# Designing a nanobody against a SpoIIAA-like protein

The target is a SpoIIAA-like protein from Hymenobacter, or possibly one domain of it. The site considered here combines helix and loop residues with a short stretch of strand, and mixes hydrophobic and charged side chains.

Target sequence: MKRLTEYLECAHRPETGTMVCRWLREVTPAEMRTSYEYLRVEAQGLGARLWLLDIRRRNNEDPETAQWLLDNYMPQLAGLFGGPSFLAYLLSPAHLVRVDDHAMDILHVAQLQRSVHVALFIEEGGANAWLVQQAGK

Starting nanobody (VHH) sequence: QVQLQESGGGLVQAGGSLRLSCAASGFTSSILVTGWYRQAPGKEREFVAAIDRRGNTRYADSVKGRFTISRDNAKNTVYLQMNSLKPEDTAVYYCAAFAEIGNVVFFYWGQGTQVTVSS

The two are predicted to dock like this:
């Protein structure tokens, strides 16, 4: 794992074209936006369209950051590669009970960009299998 | 598919009690977490309480000590016992669940049940 900052590490799996990113703690709204900019830059350099995002230790986005993801980040991501992007979020069961309904609706609406697909998982094996299924797309 | 149906809402005096029920149907063995959210007029929907498959519970600070979430696995039903009710607890209460179907986690809402606490 490559440490991108004190709270975020990433690794590349070139065999599958997967970028694996793990948050190491809860983050502030500013750190949340910085995280997503690190992800975009790293994925662009790798050519990685398949992302495993381990948020099991991270908090959910605040409403303003969630709106920024929808309005700015996801459209930029949709145009970044010559094909669709697939984001598998790995979360814990305890994390599920804290999800803000508003933030989840905004994040899921990002799939309406038609080039960015988001799915949720509680087991890393399931997330990996789903990403492998997307690799030929 | 998971379907959630709330019941047990109504009008109650401040200091009183109500028990809400959330009956689940469909792929109920796939449910990982069931919880309660509420939405008061003019406010955002907020978390109230949740219970996972292992029986671990979480509560919002505003209800801790007054509300108790529990589960009857034989009936696929989750309960919210609400004691020492305050006018500030007036809201539509929604049951919600996360379920894993085909390795993907889905989120489901119930239709809501009104709780009104009069002073």
């Amino acid at each position: 794992m490559k440490r991108l900052t004190e709270y975020l590490e990433c690794a590349h799996r070139p065999e599958t074209g997967t970028m694996v990113c793990r948050w190491l703690r809860e983050v502030t709204p500013a750190e949340m936006r910085t995280s997503y900019e690190y992800l975009r830059v790293e994925a662009q350099g790798l050519g990685a369209r398949l992302w495993l995002l381990d948020i099991r230790r991270r908090n959910n986005e605040d409403p303003e950051t969630a709106q920024w993801l929808l309005d700015n980040y996801m459209p930029q991501l949709a145009g970044l590669f010559g094909g669709p992007s697939f984001l598998a979020y790995l979360l814990s069961p305890a994390h599920l009970v804290r999800v803000d309904d508003h933030a989840m609706d905004i994040l899921h609406v990002a799939q309406l960009q038609r080039s960015v697909h988001v799915a949720l998982f509680i087991e890393e094996g399931g997330a990996n299998a789903w990403l492998v299924q997307q690799a030929g797309k | 598919q998971v379907q959630l149906q709330e019941s047990g809402g109504g009008l109650v005096q401040a200091g009183g009690s109500l028990r809400l029920s959330c009956a689940a149907s469909g792929f109920t063995s796939s449910i990982l977490v069931t919880g309660w959210y509420r939405q008061a007029p003019g406010k955002e929907r907020e978390f109230v309480a949740a219970i996972d498959r292992r029986g671990n519970t979480r509560y919002a600070d505003s209800v801790k000590g007054r509300f108790t979430i529990s589960r009857d696995n034989a009936k696929n039903t989750v309960y919210l016992q609400m004691n020492s009710l305050k006018p500030e607890d007036t809201a539509v209460y929604y049951c919600a669940a996360f379920a894993e179907i085909g390795n993907v986690v889905f989120f489901y809402w119930g239709q809501g049940t009104q709780v009104t606490v009069s002073s």

All structures and binding effects below are computed by a structure prediction model, so treat them as plausible estimates rather than measurements. Residues are numbered sequentially along each chain, not by an antibody scheme.

Each round makes substitutions in the baseline, the best binder so far. The first baseline is the starting nanobody, which cannot be placed on the target with confidence.

## Round 1: A50->V and E100->G

How should the variant with A50->V in CDR2 and E100->G in CDR3 rank against the baseline? Below it in predicted binding.

Valine adds a branched side chain, while glycine removes a charge and frees the backbone. Neither design has a reliable position on the target, so contacts cannot explain the result. Both substitutions are dropped.

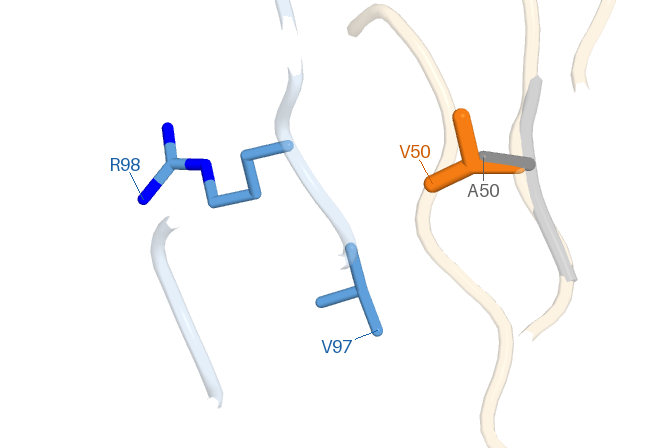
A50->V near target V97 and R98, with the old binder laid onto the new pose, the old side chain gray, the new one orange and target residues blue. In every panel, a dashed line is a polar contact in that particular model; the description keeps to bonds found in a majority of the models.

## Round 2: V33->I, N103->H and F107->W

What is the effect of V33->I in CDR1 with N103->H and F107->W in CDR3? Unfavourable: binding is predicted to suffer.

All three side chains grow, but the binder's placement remains uncertain, leaving no dependable contacts to interpret. The starting design stays.

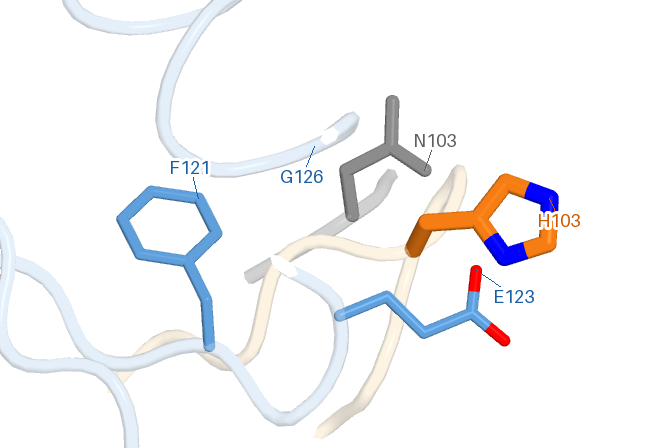
N103->H with target F121, E123 and G126.

## Round 3: L32->M and N103->M

Would L32->M in CDR1 and N103->M in CDR3 be a gain or a loss for binding? A predicted loss.

Flexible, nonpolar methionine replaces a branched leucine and a polar asparagine. The complex is again too uncertain to show why this fares worse, and neither substitution is kept.

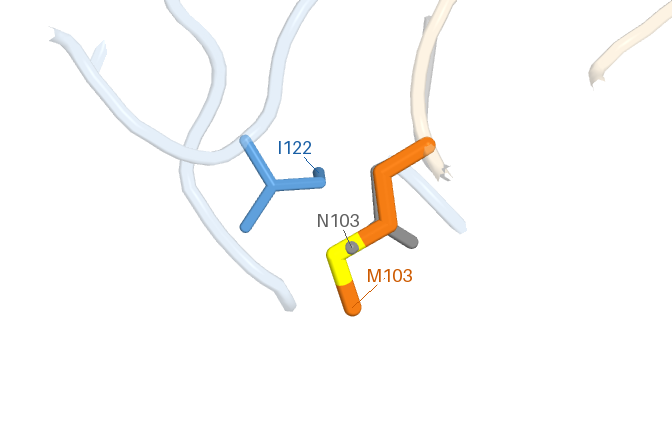
N103->M near target I122, with the old binder laid onto the new pose.

## Round 4: R58->N and F98->W

Would R58->N in CDR2 and F98->W in CDR3 make the nanobody bind any differently? Yes, more strongly, according to the prediction.

The binder now has a credible position on the target. Its N58 rests against target V97, and its W98 lies among target L96, V99, M104 and L120.

Tryptophan's larger ring system may fill this hydrophobic patch better than phenylalanine, while a short, neutral asparagine may fit beside V97 more easily than arginine. The substitutions arrive together, so neither earns the credit alone. Both enter the baseline.

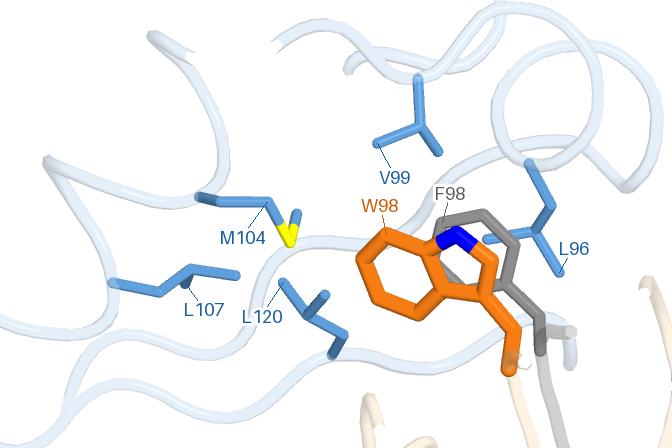
F98->W with target L96, V99, M104, L107 and L120.

## Round 5: L32->F and F107->M

How is binding affected by L32->F in CDR1 and F107->M in CDR3? Negatively, in the model.

In the baseline, binder L32 touches target L96 and I122, and binder F107 meets target M104. The variant can no longer be placed reliably. A rigid ring may fit poorly at position 32, though the change at 107 could also be responsible. The baseline stands.

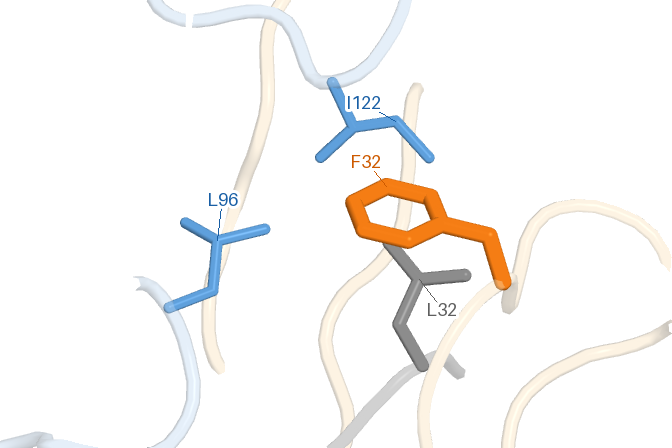
L32->F with target L96 and I122.

## Round 6: L32->W and D52->I

If only variants that improve binding are worth making, does L32->W in CDR1 with D52->I in CDR2 qualify? It does not; predicted binding goes down.

Beforehand, binder L32 sits against target L96 and I122, while binder D52 just grazes target V97. Afterwards the pose becomes uncertain. Adding nonpolar bulk beside hydrophobic residues is apparently not enough, perhaps because the shapes do not match. Both substitutions are discarded.

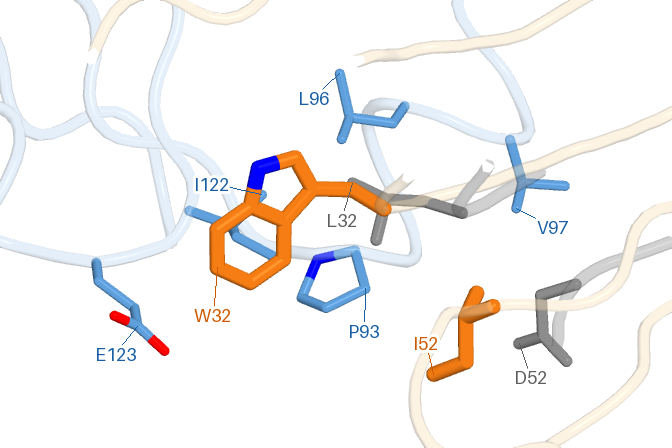
L32->W and D52->I with target P93, L96, V97, I122 and E123.

## Round 7: N103->G and V104->Q

Where should the CDR3 pair N103->G and V104->Q rank against the baseline? Above it in predicted binding.

Binder N103 lies against target G126, whereas G103 lightly brushes target L120 and F121. Binder V104 contacts target F121, and the longer Q104 reaches A119 as well.

Glycine may let the loop settle along the target strand, and glutamine can lay its methylene groups against that strand while keeping a polar tip. Their separate contributions are unknown. Both are carried forward.

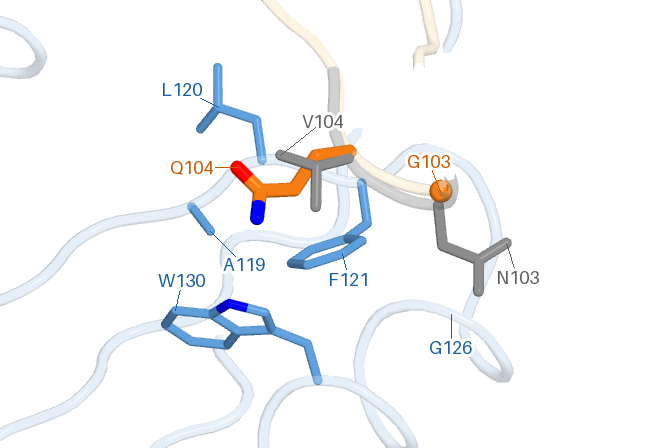
V104->Q and N103->G with target A119, L120, F121, G126 and W130.

## Round 8: V33->N, V105->L and F107->I

What effect does V33->N in CDR1 have alongside V105->L and F107->I in CDR3? A neutral one: predicted binding is about the same.

Binder position 33 trades nonpolar contact with target L96 and V97 for a hydrogen bond to the L96 backbone. Like V105, binder L105 touches target L120 and F121 and forms a backbone-to-backbone hydrogen bond with L120, but it loses target L96. Binder position 107 gives up target M104 for a glancing contact with V99.

The new hydrogen bond may offset the lost packing. With no clear advantage, the substitutions are not adopted.

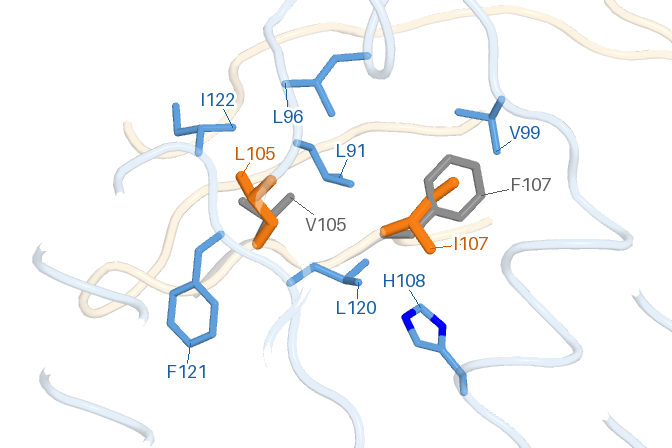
V105->L and F107->I with target L96, V99, L120, F121 and their neighbours.

## Round 9: D52->E, R54->D and F107->P

Would D52->E and R54->D in CDR2, with F107->P in CDR3, be a gain or a loss? A large gain in predicted binding.

Binder E52, a methylene longer than aspartate, turns a marginal contact with target V97 into real packing. Position 54 reverses its charge but has no consistent target partner before or after. Binder P107 keeps the contact with target M104.

The nanobody framework also joins in: Y37 hydrogen-bonds to the backbone of target V97, F47 leans on that same valine, and R45 forms a salt bridge with target D101. The substitutions may together let this face of the binder sit closer, though no single one can be credited. All three enter the baseline.

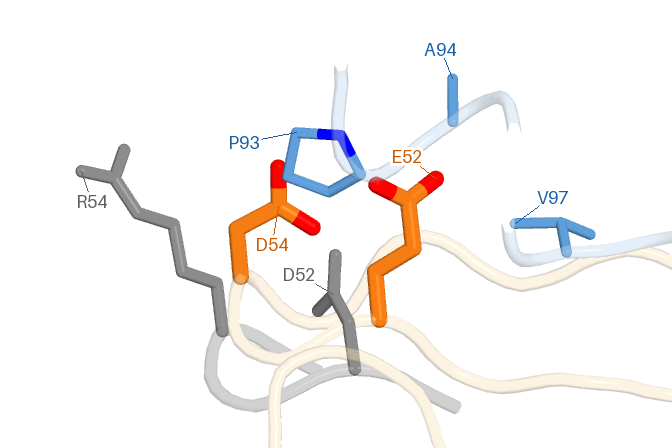
D52->E and R54->D with target P93, A94 and V97.

## Round 10: L32->I, Y59->I and E100->D

Would L32->I in CDR1, Y59->I in CDR2 and E100->D in CDR3 change how the nanobody binds? Yes, it is expected to bind more weakly.

Binder I32 keeps leucine's contact with target I122 and adds P93 and L96. However, position 59 loses its backbone hydrogen bond to target R98, and the shorter D100 scarcely reaches target I122, against which E100 rests. Binder Y37 also loses a hydrogen bond that it makes in the baseline to the backbone of target V99.

These losses plausibly outweigh the added packing, and the baseline is unchanged.

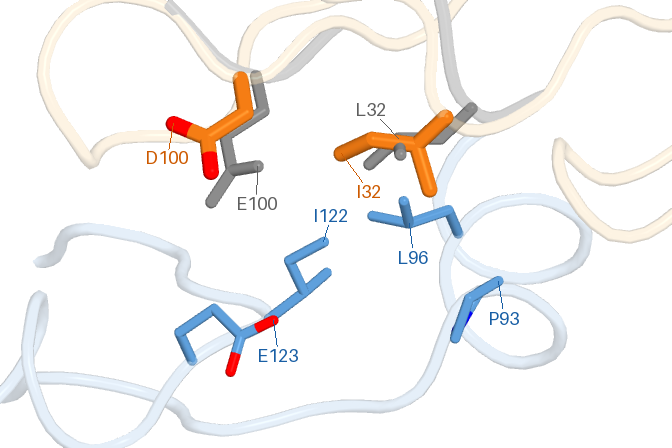
L32->I and E100->D with target P93, L96, I122 and E123.

## Round 11: N58->K, W98->L and P107->F

How does binding respond to N58->K in CDR2 with W98->L and P107->F in CDR3? Very negatively, by prediction.

In the baseline, binder N58 touches target V97 and hydrogen-bonds to R98. Binder W98 covers target L96, V99, M104 and L120 and hydrogen-bonds to the L96 backbone, while P107 meets target M104. The variant has no trustworthy pose.

Leucine lacks tryptophan's broad surface and ring NH, and lysine may be repelled by target R98. Restoring phenylalanine also undoes part of round 9. Any of these could contribute, and none is kept.

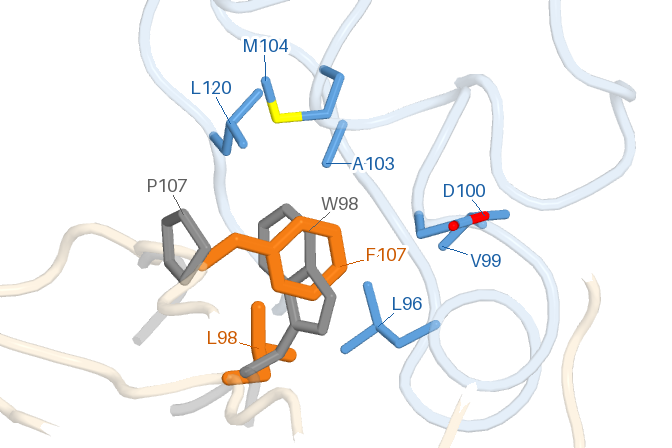
W98->L and P107->F with target L96, V99, D100, A103, M104 and L120.

## Round 12: E52->F and W98->M

On a budget reserved for better binders, does E52->F in CDR2 with W98->M in CDR3 qualify? It does not; predicted binding falls sharply.

The binder shifts on the target. Its F52 meets target P93 and I122 instead of V97. Its M98 touches target L96 and I122, giving up tryptophan's hydrogen bond and its contacts with V99, M104 and L120. Binder V33 and N58 both leave target V97, and N58 loses its bond to target R98.

As in round 11, removing W98 accompanies a disrupted pose, suggesting an anchoring role, although F52 may also drive the shift. The baseline holds.

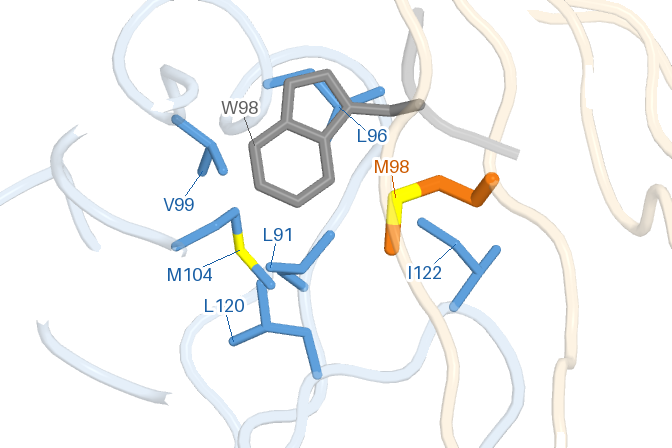
W98->M with target L91, L96, V99, M104, L120 and I122.

## Round 13: E52->V and Q104->F

How should E52->V in CDR2 with Q104->F in CDR3 rank against the baseline? Far below it in computed binding.

Where binder E52 rests against target V97, the shorter V52 only skims P93 and V97. Binder F104 retains target A119 and F121 and adds W130, but binder Y37 loses its hydrogen bond to the target V99 backbone.

The extra aromatic contact may come at the cost of a poorer fit around target V97 and V99. Neither substitution is retained.

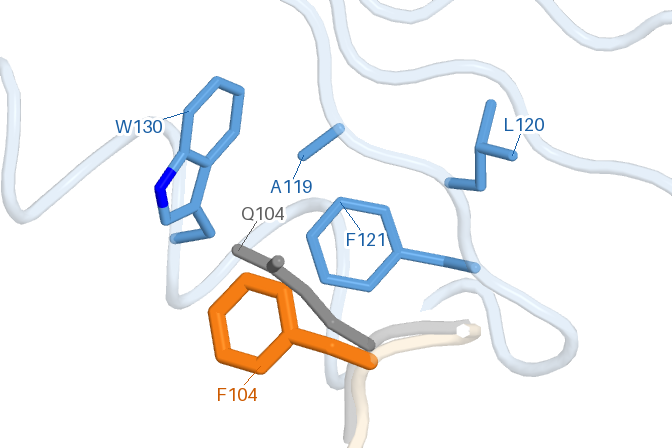
Q104->F with target A119, L120, F121 and W130.

## Round 14: E52->D, N58->D and Q104->I

What is the effect of E52->D and N58->D in CDR2 with Q104->I in CDR3? Unfavourable: modelled binding suffers.

Binder D58 stays against target V97 and replaces the hydrogen bond to target R98 with a salt bridge. Meanwhile, shortening E52 ends its steady contact with V97, and binder Y37 loses its bond to that residue's backbone. Binder I104 keeps target F121 but exchanges A119 for W130.

An attractive charge pair apparently cannot make up for the other changes. The baseline stays.

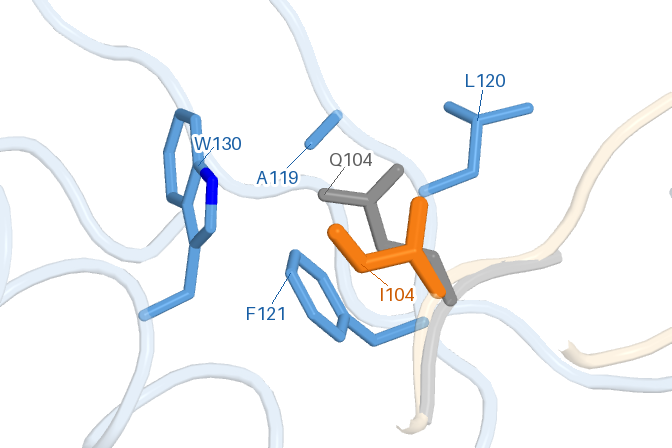
Q104->I with target A119, L120, F121 and W130.

## Round 15: Y59->F and E100->M

Would Y59->F in CDR2 and E100->M in CDR3 be a gain or a loss? A loss in predicted binding.

Binder F59 preserves the backbone hydrogen bond to target R98, and M100 lies against target I122 as glutamate does. A hydroxyl and a negative charge are removed, but the contacts do not explain the decline. Both substitutions are dropped.

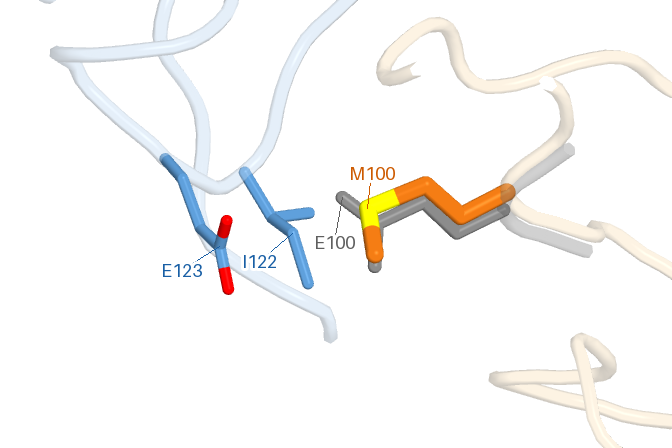
E100->M with target I122 and E123.

## The best design

The round 9 design is the best overall, with a confidently modelled interface and far better predicted binding than the start. It carries D52->E, R54->D, R58->N, F98->W, N103->G, V104->Q and F107->P.

Final sequence: QVQLQESGGGLVQAGGSLRLSCAASGFTSSILVTGWYRQAPGKEREFVAAIERDGNTNYADSVKGRFTISRDNAKNTVYLQMNSLKPEDTAVYYCAAWAEIGGQVFPYWGQGTQVTVSS

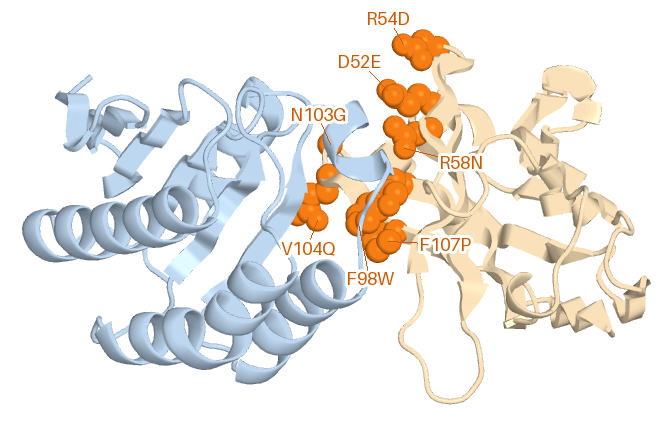
The whole final complex, with the target pale blue, the binder pale orange and side chains that differ from the start as orange spheres.

## What this target wants from a binder

The predictions favor a binder that covers the target's hydrophobic residues while hydrogen-bonding to the nearby backbone. Because every round combines substitutions, preferences at single positions remain inferences.

In CDR3, they favor tryptophan at 98, spanning target L96, V99, M104 and L120, with a compact proline at 107 beside M104. Flexible G103, long and polar Q104 and aliphatic V105 suit the target strand from A119 to F121. Binder E100, together with L32 in CDR1, covers target I122.

Around target V97, they favor nonpolar V33, F47 and A50, the reach of glutamate at 52 and a neutral asparagine at 58. Binder N58 and the Y59 backbone hold target R98. In the framework, Y37 bonds to the backbone of target V97 and V99, and positively charged R45 pairs with target D101.

The predictions disfavor variants that shrink W98, replace L32 or E100, put a hydrophobic residue at 52 or 104, or place a charge at 58. An added contact or salt bridge is a poor guide when existing hydrogen bonds to the target backbone are lost along with it.